The target is a resolvase/invertase-type recombinase catalytic domain-containing protein from Anaerolineae.

Target sequence: MDTKPLTSHEPARYRLLLQGRLSADWNDWLTDFVVAYEGEGQLVVTTITGTVRDQAGLFGLLSYVRDLGVPLIAVEWIN

Starting antibody Fv, numbered sequentially along each chain: VH: QVQLQQSGPELVRPGVSVKISCKGSGYTFTSYYTHWVKQSHAESLEWIGVIFNRKGKTNYNQKFKDKATMTVDISSSTAYLELARLTSEDSAIYYCAREPPGEVFMDYWGQGTLVTVSS VL: DIVMTQTPKFLLVSAGDKVTITCKASQSISDWLTWYQQKPGQSPKLLIYYASDRYTGVPDRFTGSGYGTDFTFTISTVQAEDLAVYFCQQSKSLPRTFGGGTKVEIK

Predicted complex (target, then binder):
Amino acid sequence: MDTKPLTSHEPARYRLLLQGRLSADWNDWLTDFVVAYEGEGQLVVTTITGTVRDQAGLFGLLSYVRDLGVPLIAVEWIN
Amino acid sequence: QVQLQQSGPELVRPGVSVKISCKGSGYTFTSYYTHWVKQSHAESLEWIGVIFNRKGKTNYNQKFKDKATMTVDISSSTAYLELARLTSEDSAIYYCAREPPGEVFMDYWGQGTLVTVSS
Amino acid sequence: DIVMTQTPKFLLVSAGDKVTITCKASQSISDWLTWYQQKPGQSPKLLIYYASDRYTGVPDRFTGSGYGTDFTFTISTVQAEDLAVYFCQQSKSLPRTFGGGTKVEIK
Repeated sequence: MDTKPLTSHEPARYRLLLQGRLSADWNDWLTDFVVAYEGEGQLVVTTITGTVRDQAGLFGLLSYVRDLGVPLIAVEWIN
Repeated sequence: QVQLQQSGPELVRPGVSVKISCKGSGYTFTSYYTHWVKQSHAESLEWIGVIFNRKGKTNYNQKFKDKATMTVDISSSTAYLELARLTSEDSAIYYCAREPPGEVFMDYWGQGTLVTVSS
Repeated sequence: DIVMTQTPKFLLVSAGDKVTITCKASQSISDWLTWYQQKPGQSPKLLIYYASDRYTGVPDRFTGSGYGTDFTFTISTVQAEDLAVYFCQQSKSLPRTFGGGTKVEIK
């Protein structure tokens, strides 16, 4: 296995999957992340991908997404 | 019966401010975004900005950043647009409209508020 | 800003005619395009979103199509009640921008 174990205090790369379209109106708050869209019409989902500083940073990002009201589908740690 | 009810017409002098209200009913107000749109004439619609009703987070069209202030009062299910230091260029009909989070369209609109700035 | 060029600006048609309105974006907006109808003295009303999806309660005679930069809105059999100004709007990039509108009149 070429990946290191996830730790609570080291940077880690995550991808969030959101239902629907996160409007560009809110991208100012995600400057350190890549916001992308997959699918067409009603099936579009939004991905937010990037590196958080530590686990507290992950939960900060999750709190931000919660405060935008867009449904969260998944959170995935990426090697 | 989703309804956005706006405050009545405003006739004001240059240099004053005006605050327009938009009361939402028939839906869970705090679960939606509210947009504001300016109509200067029949063929001129301009997006002013958006506010998330639950948290009061905003994003403004750069053109209106120094003119407009958007706020909400969740206890009364009311969104507000304040326009500062009015000039004749601010004379227009101003609309509020709601948008579901995760969508990018405005599904219900208020009736509009006419603002007239006279000399 | 993404410029939305809407044509024609004005249509005078007879009841029963087909109306075609086009909207061209200055850069790709994928399918992030909405069509609104504004009847005289009224606020805009949502007709079509995501280029081609008809909003609930909108009659079948209203259709939309397109992807990227070129979009078309059609009224298959225009009725007297369809007298209005029609606007396209893009929501892909900030600021959100509207087309210049198309006034449809019935002779």

All structures and changes in binding here are predicted, not measured.

Q: Would ordering heavy-chain Tyr33Leu + Glu103Ala with light-chain Leu94Lys + Arg96Tyr give me a better binder?

A: No, an equivalent one is predicted, so the starting design remains the template, the best design so far. Heavy-chain Leu33 loses tyrosine's hold on target Leu68, and Ala103 stays peripheral. Light-chain Lys94 only grazes target Asp25, while Tyr96 trades a salt bridge with Asp25 for a hydrogen bond to the target's Ala24 backbone. Heavy-chain Glu99 escapes a repulsion from Asp25, so gains and losses may cancel.

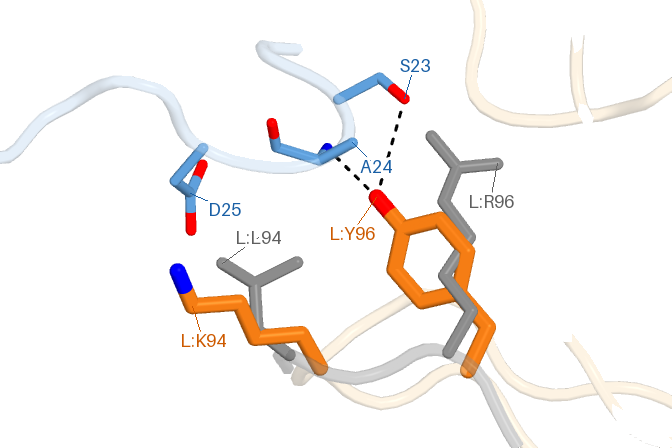
Light-chain Arg96Tyr + Leu94Lys, with old side chains gray, new ones orange, and target Ser23, Ala24 and Asp25 blue. Each close-up shows one of several predicted models, with close polar atoms joined by dashes; the discussion ignores those that don't recur across predictions.

Q: Is light-chain Tyr55His likely to hurt the interaction?

A: No, it is predicted to stay the same, and the template is kept. Neither ring makes lasting contact with the target from this CDR-L2 position.

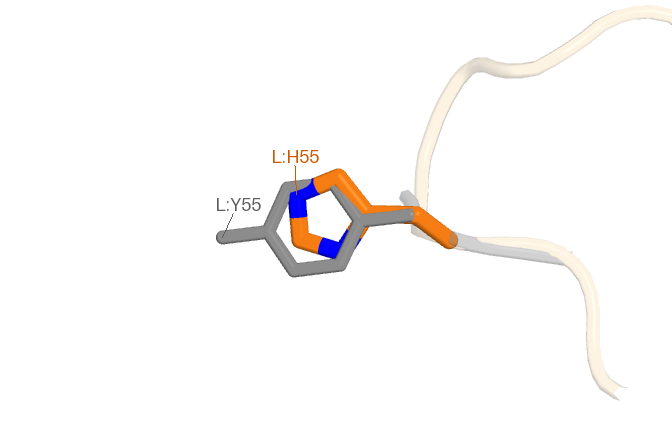
Light-chain Tyr55His, with no target residue near enough to draw.

Q: After heavy-chain Phe52Asn, how well does the antibody bind?

A: Far better than before, by prediction, and this mutant becomes the template. In CDR-H2, phenylalanine lies against target Asp67, Leu68 and Gly69. Asparagine instead hydrogen-bonds to the Asp67 backbone and meets target Trp26. Its smaller size may let the loop settle: heavy-chain Arg54 now reaches Asp67, and heavy-chain Lys57 forms a salt bridge with target Asp28.

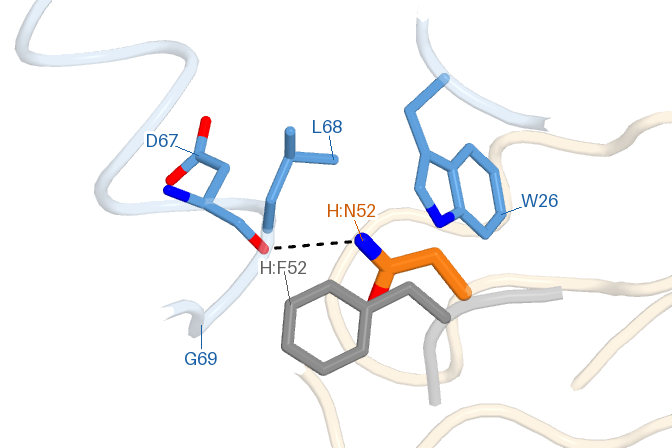
Heavy-chain Phe52Asn beside target Trp26, Asp67, Leu68 and Gly69.

Q: What does heavy-chain Lys55Asn do to complex formation?

A: It is predicted to leave it about the same, so the template stands. The lysine's salt bridge to target Asp67 disappears, as does the one from heavy-chain Lys57 to target Asp28. Both seem dispensable, perhaps because water competes for these charges.

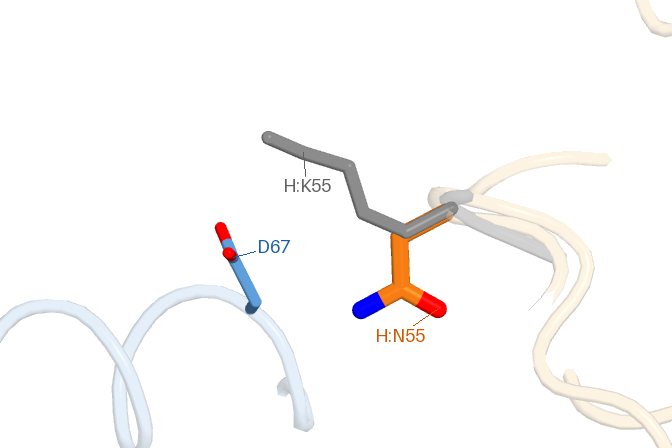
Heavy-chain Lys55Asn near target Asp67.

Q: Does the mutant with heavy-chain Arg54Lys + Pro101Tyr and light-chain Asp31Glu + Tyr49Ser bind less well than the template?

A: Yes, it is predicted to bind far less well and is dropped. In the template, heavy-chain Arg54 touches target Asp67, and heavy-chain Pro101 rests on target Gly69 and Val70. Light-chain Asp31 bonds to target Arg21 and Gly41, and light-chain Tyr49 to target Gln42. The mutant cannot be placed reliably on the target, so its contacts are unknown and no single mutation can be blamed.

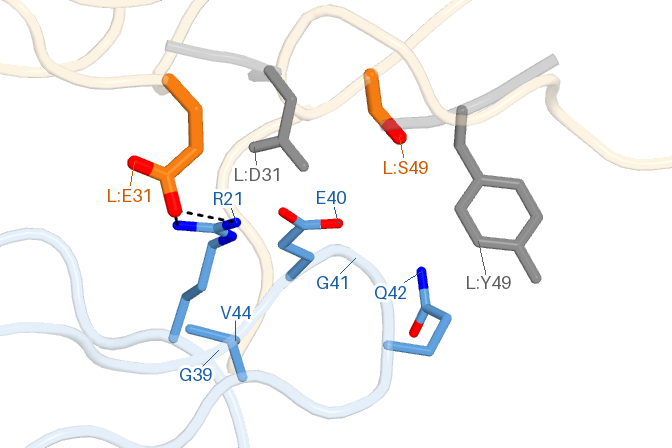
Light-chain Asp31Glu + Tyr49Ser with target residues including Arg21, Gly41 and Gln42.

Q: Would heavy-chain Lys55Asn + Lys57Met + Thr58Ala + Val104Pro give me a better binder than I have now?

A: Yes, a better one is predicted, and all four mutations enter the template. Met57 gives up lysine's contacts with target Trp26 and Asp28, keeps target Tyr64 and adds target Trp29. A flexible, nonpolar side chain plausibly suits these aromatic rings. Ala58 brushes both tryptophans, Asn55 loses the salt bridge to target Asp67, and Pro104 stays against target Arg21 while possibly stiffening CDR-H3. Lys55Asn alone is neutral, but the other contributions cannot be separated.

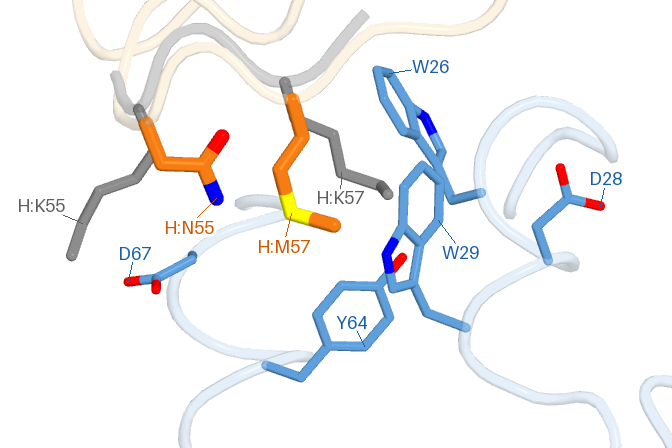
Heavy-chain Lys57Met + Lys55Asn with target Trp26, Asp28, Trp29, Tyr64 and Asp67.

Q: Could you tell me whether heavy-chain Glu103Trp is likely to hurt the interaction?

A: No real change is predicted, and the template stays. Glutamate at this CDR-H3 position hardly reaches target Arg21. Tryptophan leans on target Gln42, apparently to little benefit.

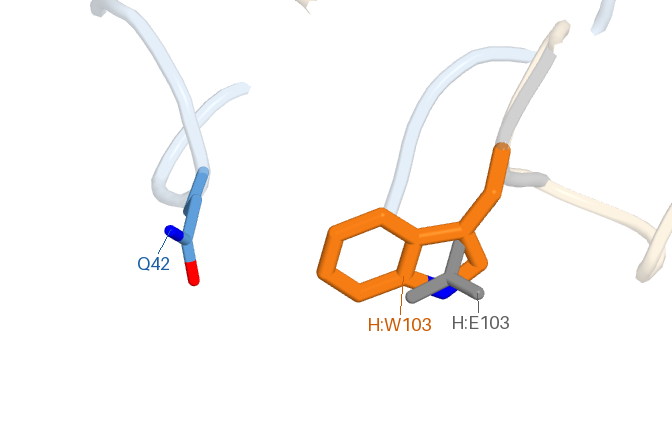
Heavy-chain Glu103Trp beside target Gln42.

Q: How well does the antibody bind after light-chain Leu94Ser?

A: It is expected to bind better, and the mutation is carried forward. In CDR-L3, leucine presses a nonpolar side chain against target Ala24 and Asp25. Serine hydrogen-bonds to Asp25, probably a better match for an acidic residue. Heavy-chain Trp47 also gains contact with Asp25, and the like charge of heavy-chain Glu99 no longer sits close to it.

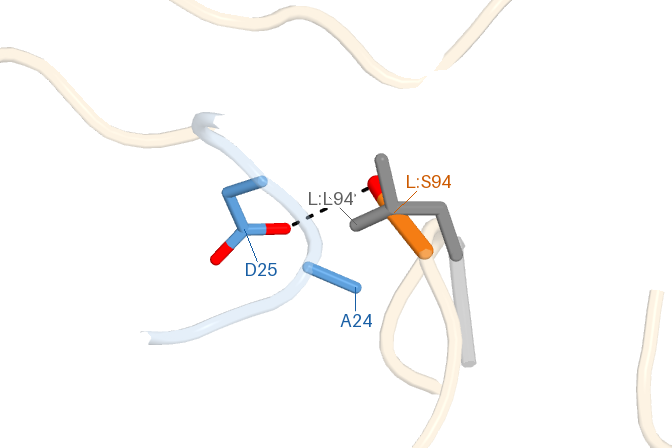
Light-chain Leu94Ser next to target Ala24 and Asp25.

Q: How does light-chain Trp32Asp affect complex formation?

A: Complex formation is predicted to be disfavoured, so the template keeps Trp32. This CDR-L1 ring lies against target Arg21 and Tyr37. Aspartate makes a salt bridge with Arg21 but loses that packing, suggesting that a broad aromatic surface is worth more here than another charge pair.

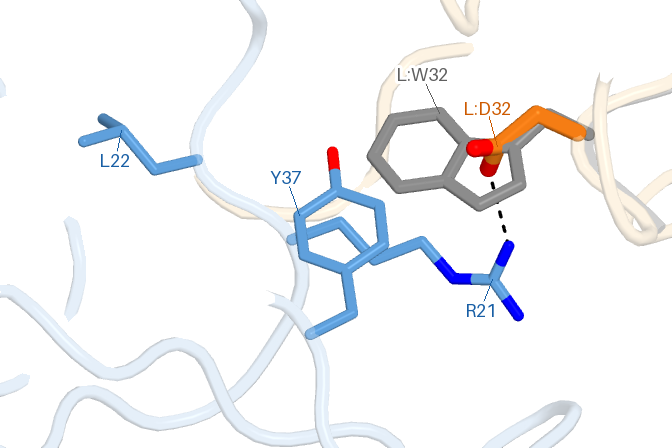
Light-chain Trp32Asp with target Arg21, Leu22 and Tyr37.

Q: Does the heavy-chain Asn52Phe mutant bind less well than the template?

A: Yes, weaker binding is predicted, and Asn52 stays. Phenylalanine returns to target Asp67, Leu68 and Gly69, giving up asparagine's backbone hydrogen bond and its contact with target Trp26. Heavy-chain Arg54 also leaves Asp67. New hydrogen bonds from heavy-chain Tyr33 and Asn55 apparently fail to compensate.

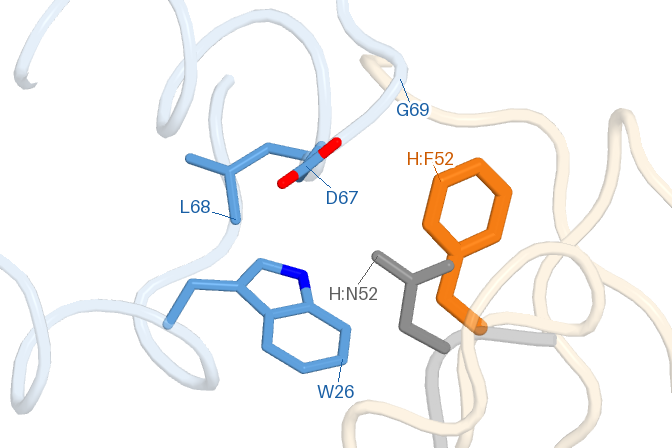
Heavy-chain Asn52Phe beside target Trp26, Asp67, Leu68 and Gly69.

Q: Would ordering heavy-chain Asn59His get me a better binder?

A: No, the model gives an equivalent one, leaving the template unchanged. Both CDR-H2 side chains touch target Asp25, and histidine adds a hydrogen bond to its backbone without evident gain.

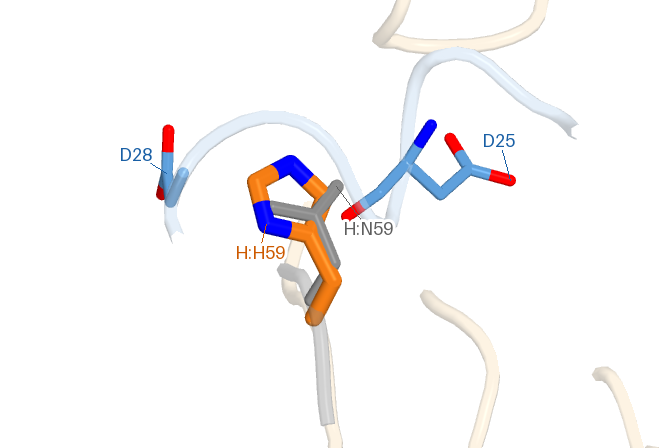
Heavy-chain Asn59His near target Asp25 and Asp28.

Q: Is heavy-chain Asn59Gln likely to harm the interaction?

A: No, it is expected to stay about the same, and Asn59 is retained. Glutamine adds hydrogen bonds to the target's Asp25 backbone and to its Asp28. Such bonds may merely replace those the groups already make with water.

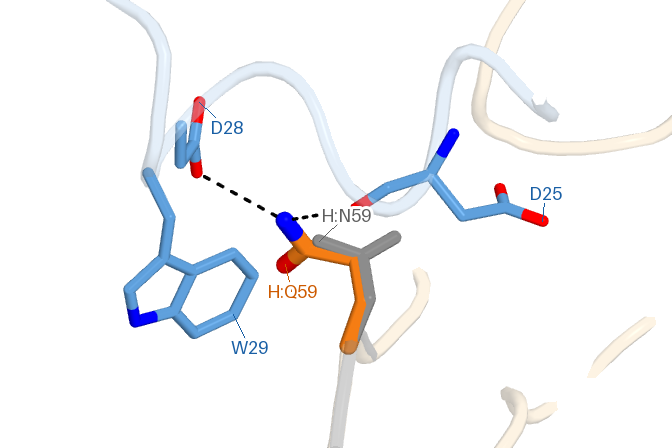
Heavy-chain Asn59Gln near target Asp25, Asp28 and Trp29.

Q: After heavy-chain Asn52Trp, how well does the antibody bind?

A: Far less well, by prediction, so the template stands. Tryptophan keeps a hydrogen bond to the target's Asp67 backbone, so that bond alone is unlikely to explain asparagine's advantage. Like phenylalanine, it lies along target Asp67 to Gly69, leaves target Trp26 and costs heavy-chain Arg54 its contact. Bulk is the likely problem.

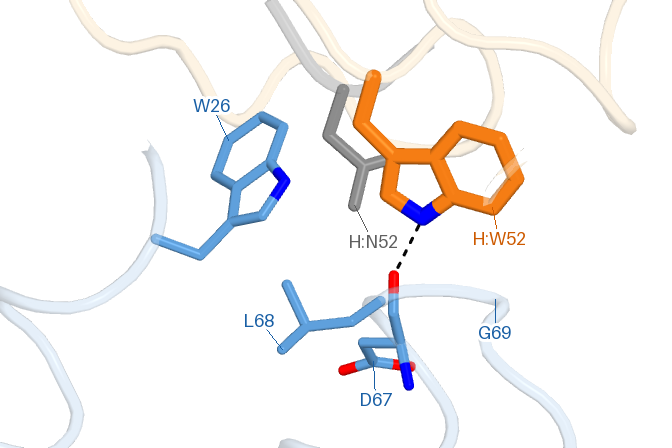
Heavy-chain Asn52Trp with target Trp26, Asp67, Leu68 and Gly69.

Q: What happens to complex formation with heavy-chain Gly102Tyr and light-chain Asp31Tyr + Tyr50Asp + Ser93Leu?

A: It is predicted to be strongly disfavoured, and the mutant is set aside. Heavy-chain Tyr102 preserves the backbone hydrogen bond to target Arg21. On the light chain, Tyr31 loses the salt bridge to Arg21, Asp50 makes one at the expense of tyrosine's packing, and Leu93 has no stable contact. The antibody shifts, and hydrogen bonds to target Asp25, Gly41 and Gln42 are lost. The damage may be shared among the mutations.

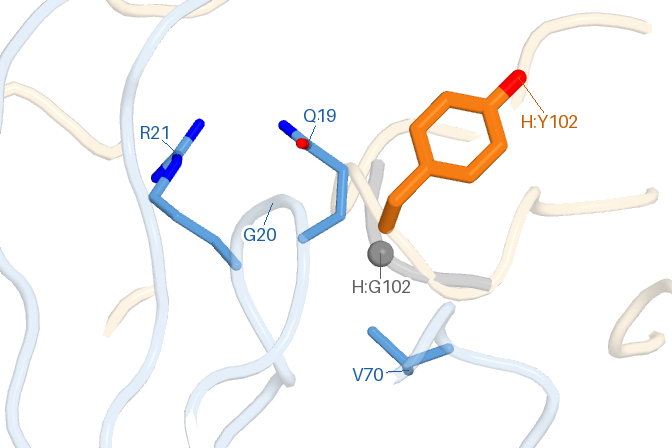
Heavy-chain Gly102Tyr with target Gln19, Gly20, Arg21 and Val70.

Q: Does the mutant with heavy-chain Asn55Arg + Gly102Leu and light-chain Asp31Glu + Trp32Met bind less well than the template?

A: Yes, far weaker binding is predicted, and none of these mutations is kept. Heavy-chain Arg55 restores a salt bridge to target Asp67, but heavy-chain Leu102 loses the backbone bond to target Arg21 and meets target Val70 and Pro71 instead. Light-chain Glu31 falls out of contact despite keeping its charge, and light-chain Met32 touches Arg21 but misses target Tyr37. A looser grip around Arg21 plausibly outweighs the added bridge.

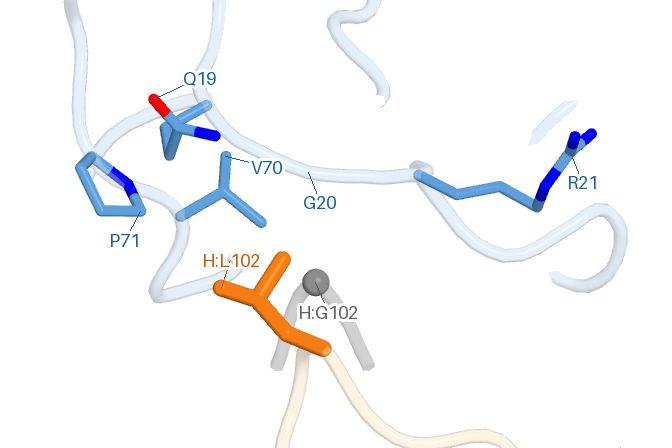
Heavy-chain Gly102Leu with target Gln19, Gly20, Arg21, Val70 and Pro71.

Q: Which design comes out best overall?

A: The one with heavy-chain Phe52Asn + Lys55Asn + Lys57Met + Thr58Ala + Val104Pro and light-chain Leu94Ser, which is predicted to bind far better than the starting antibody.

Its sequence: VH: QVQLQQSGPELVRPGVSVKISCKGSGYTFTSYYTHWVKQSHAESLEWIGVINNRNGMANYNQKFKDKATMTVDISSSTAYLELARLTSEDSAIYYCAREPPGEPFMDYWGQGTLVTVSS VL: DIVMTQTPKFLLVSAGDKVTITCKASQSISDWLTWYQQKPGQSPKLLIYYASDRYTGVPDRFTGSGYGTDFTFTISTVQAEDLAVYFCQQSKSSPRTFGGGTKVEIK

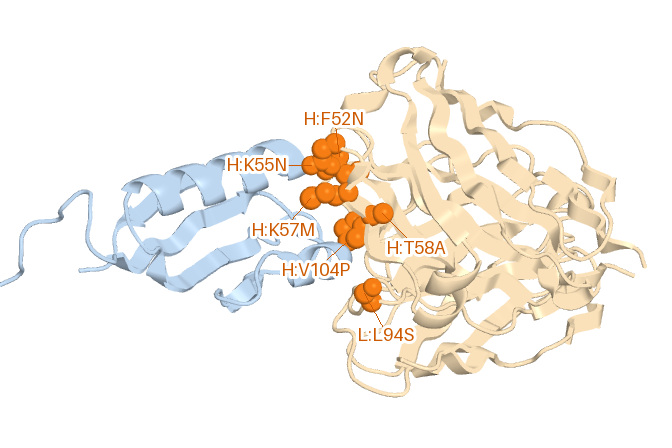
The final complex, with the target pale blue, the antibody pale orange and side chains that differ from the start as orange spheres.

Q: What does this target want from a binder?

A: The predictions favour a small, polar asparagine at heavy-chain 52, beside target Trp26 and Asp67, a hydrogen-bonding serine at light-chain 94, facing target Asp25, and an aromatic tryptophan at light-chain 32, against target Arg21 and Tyr37. Single mutations support all three. Heavy-chain Met57, on the target's aromatic patch, and heavy-chain Pro104 are supported only as part of a group.

Less directly, the predictions favour keeping heavy-chain Pro101 against target Gly69 and Val70, and heavy-chain Gly102 with light-chain Asp31, Tyr49 and Tyr50 around target Arg21, Gly41 and Gln42. Extra contacts at heavy-chain 59 or 103 bring no predicted gain. The things to avoid are bulky rings at heavy-chain 52, trading aromatic packing for a salt bridge, and rebuilding several contacts around target Arg21 at once.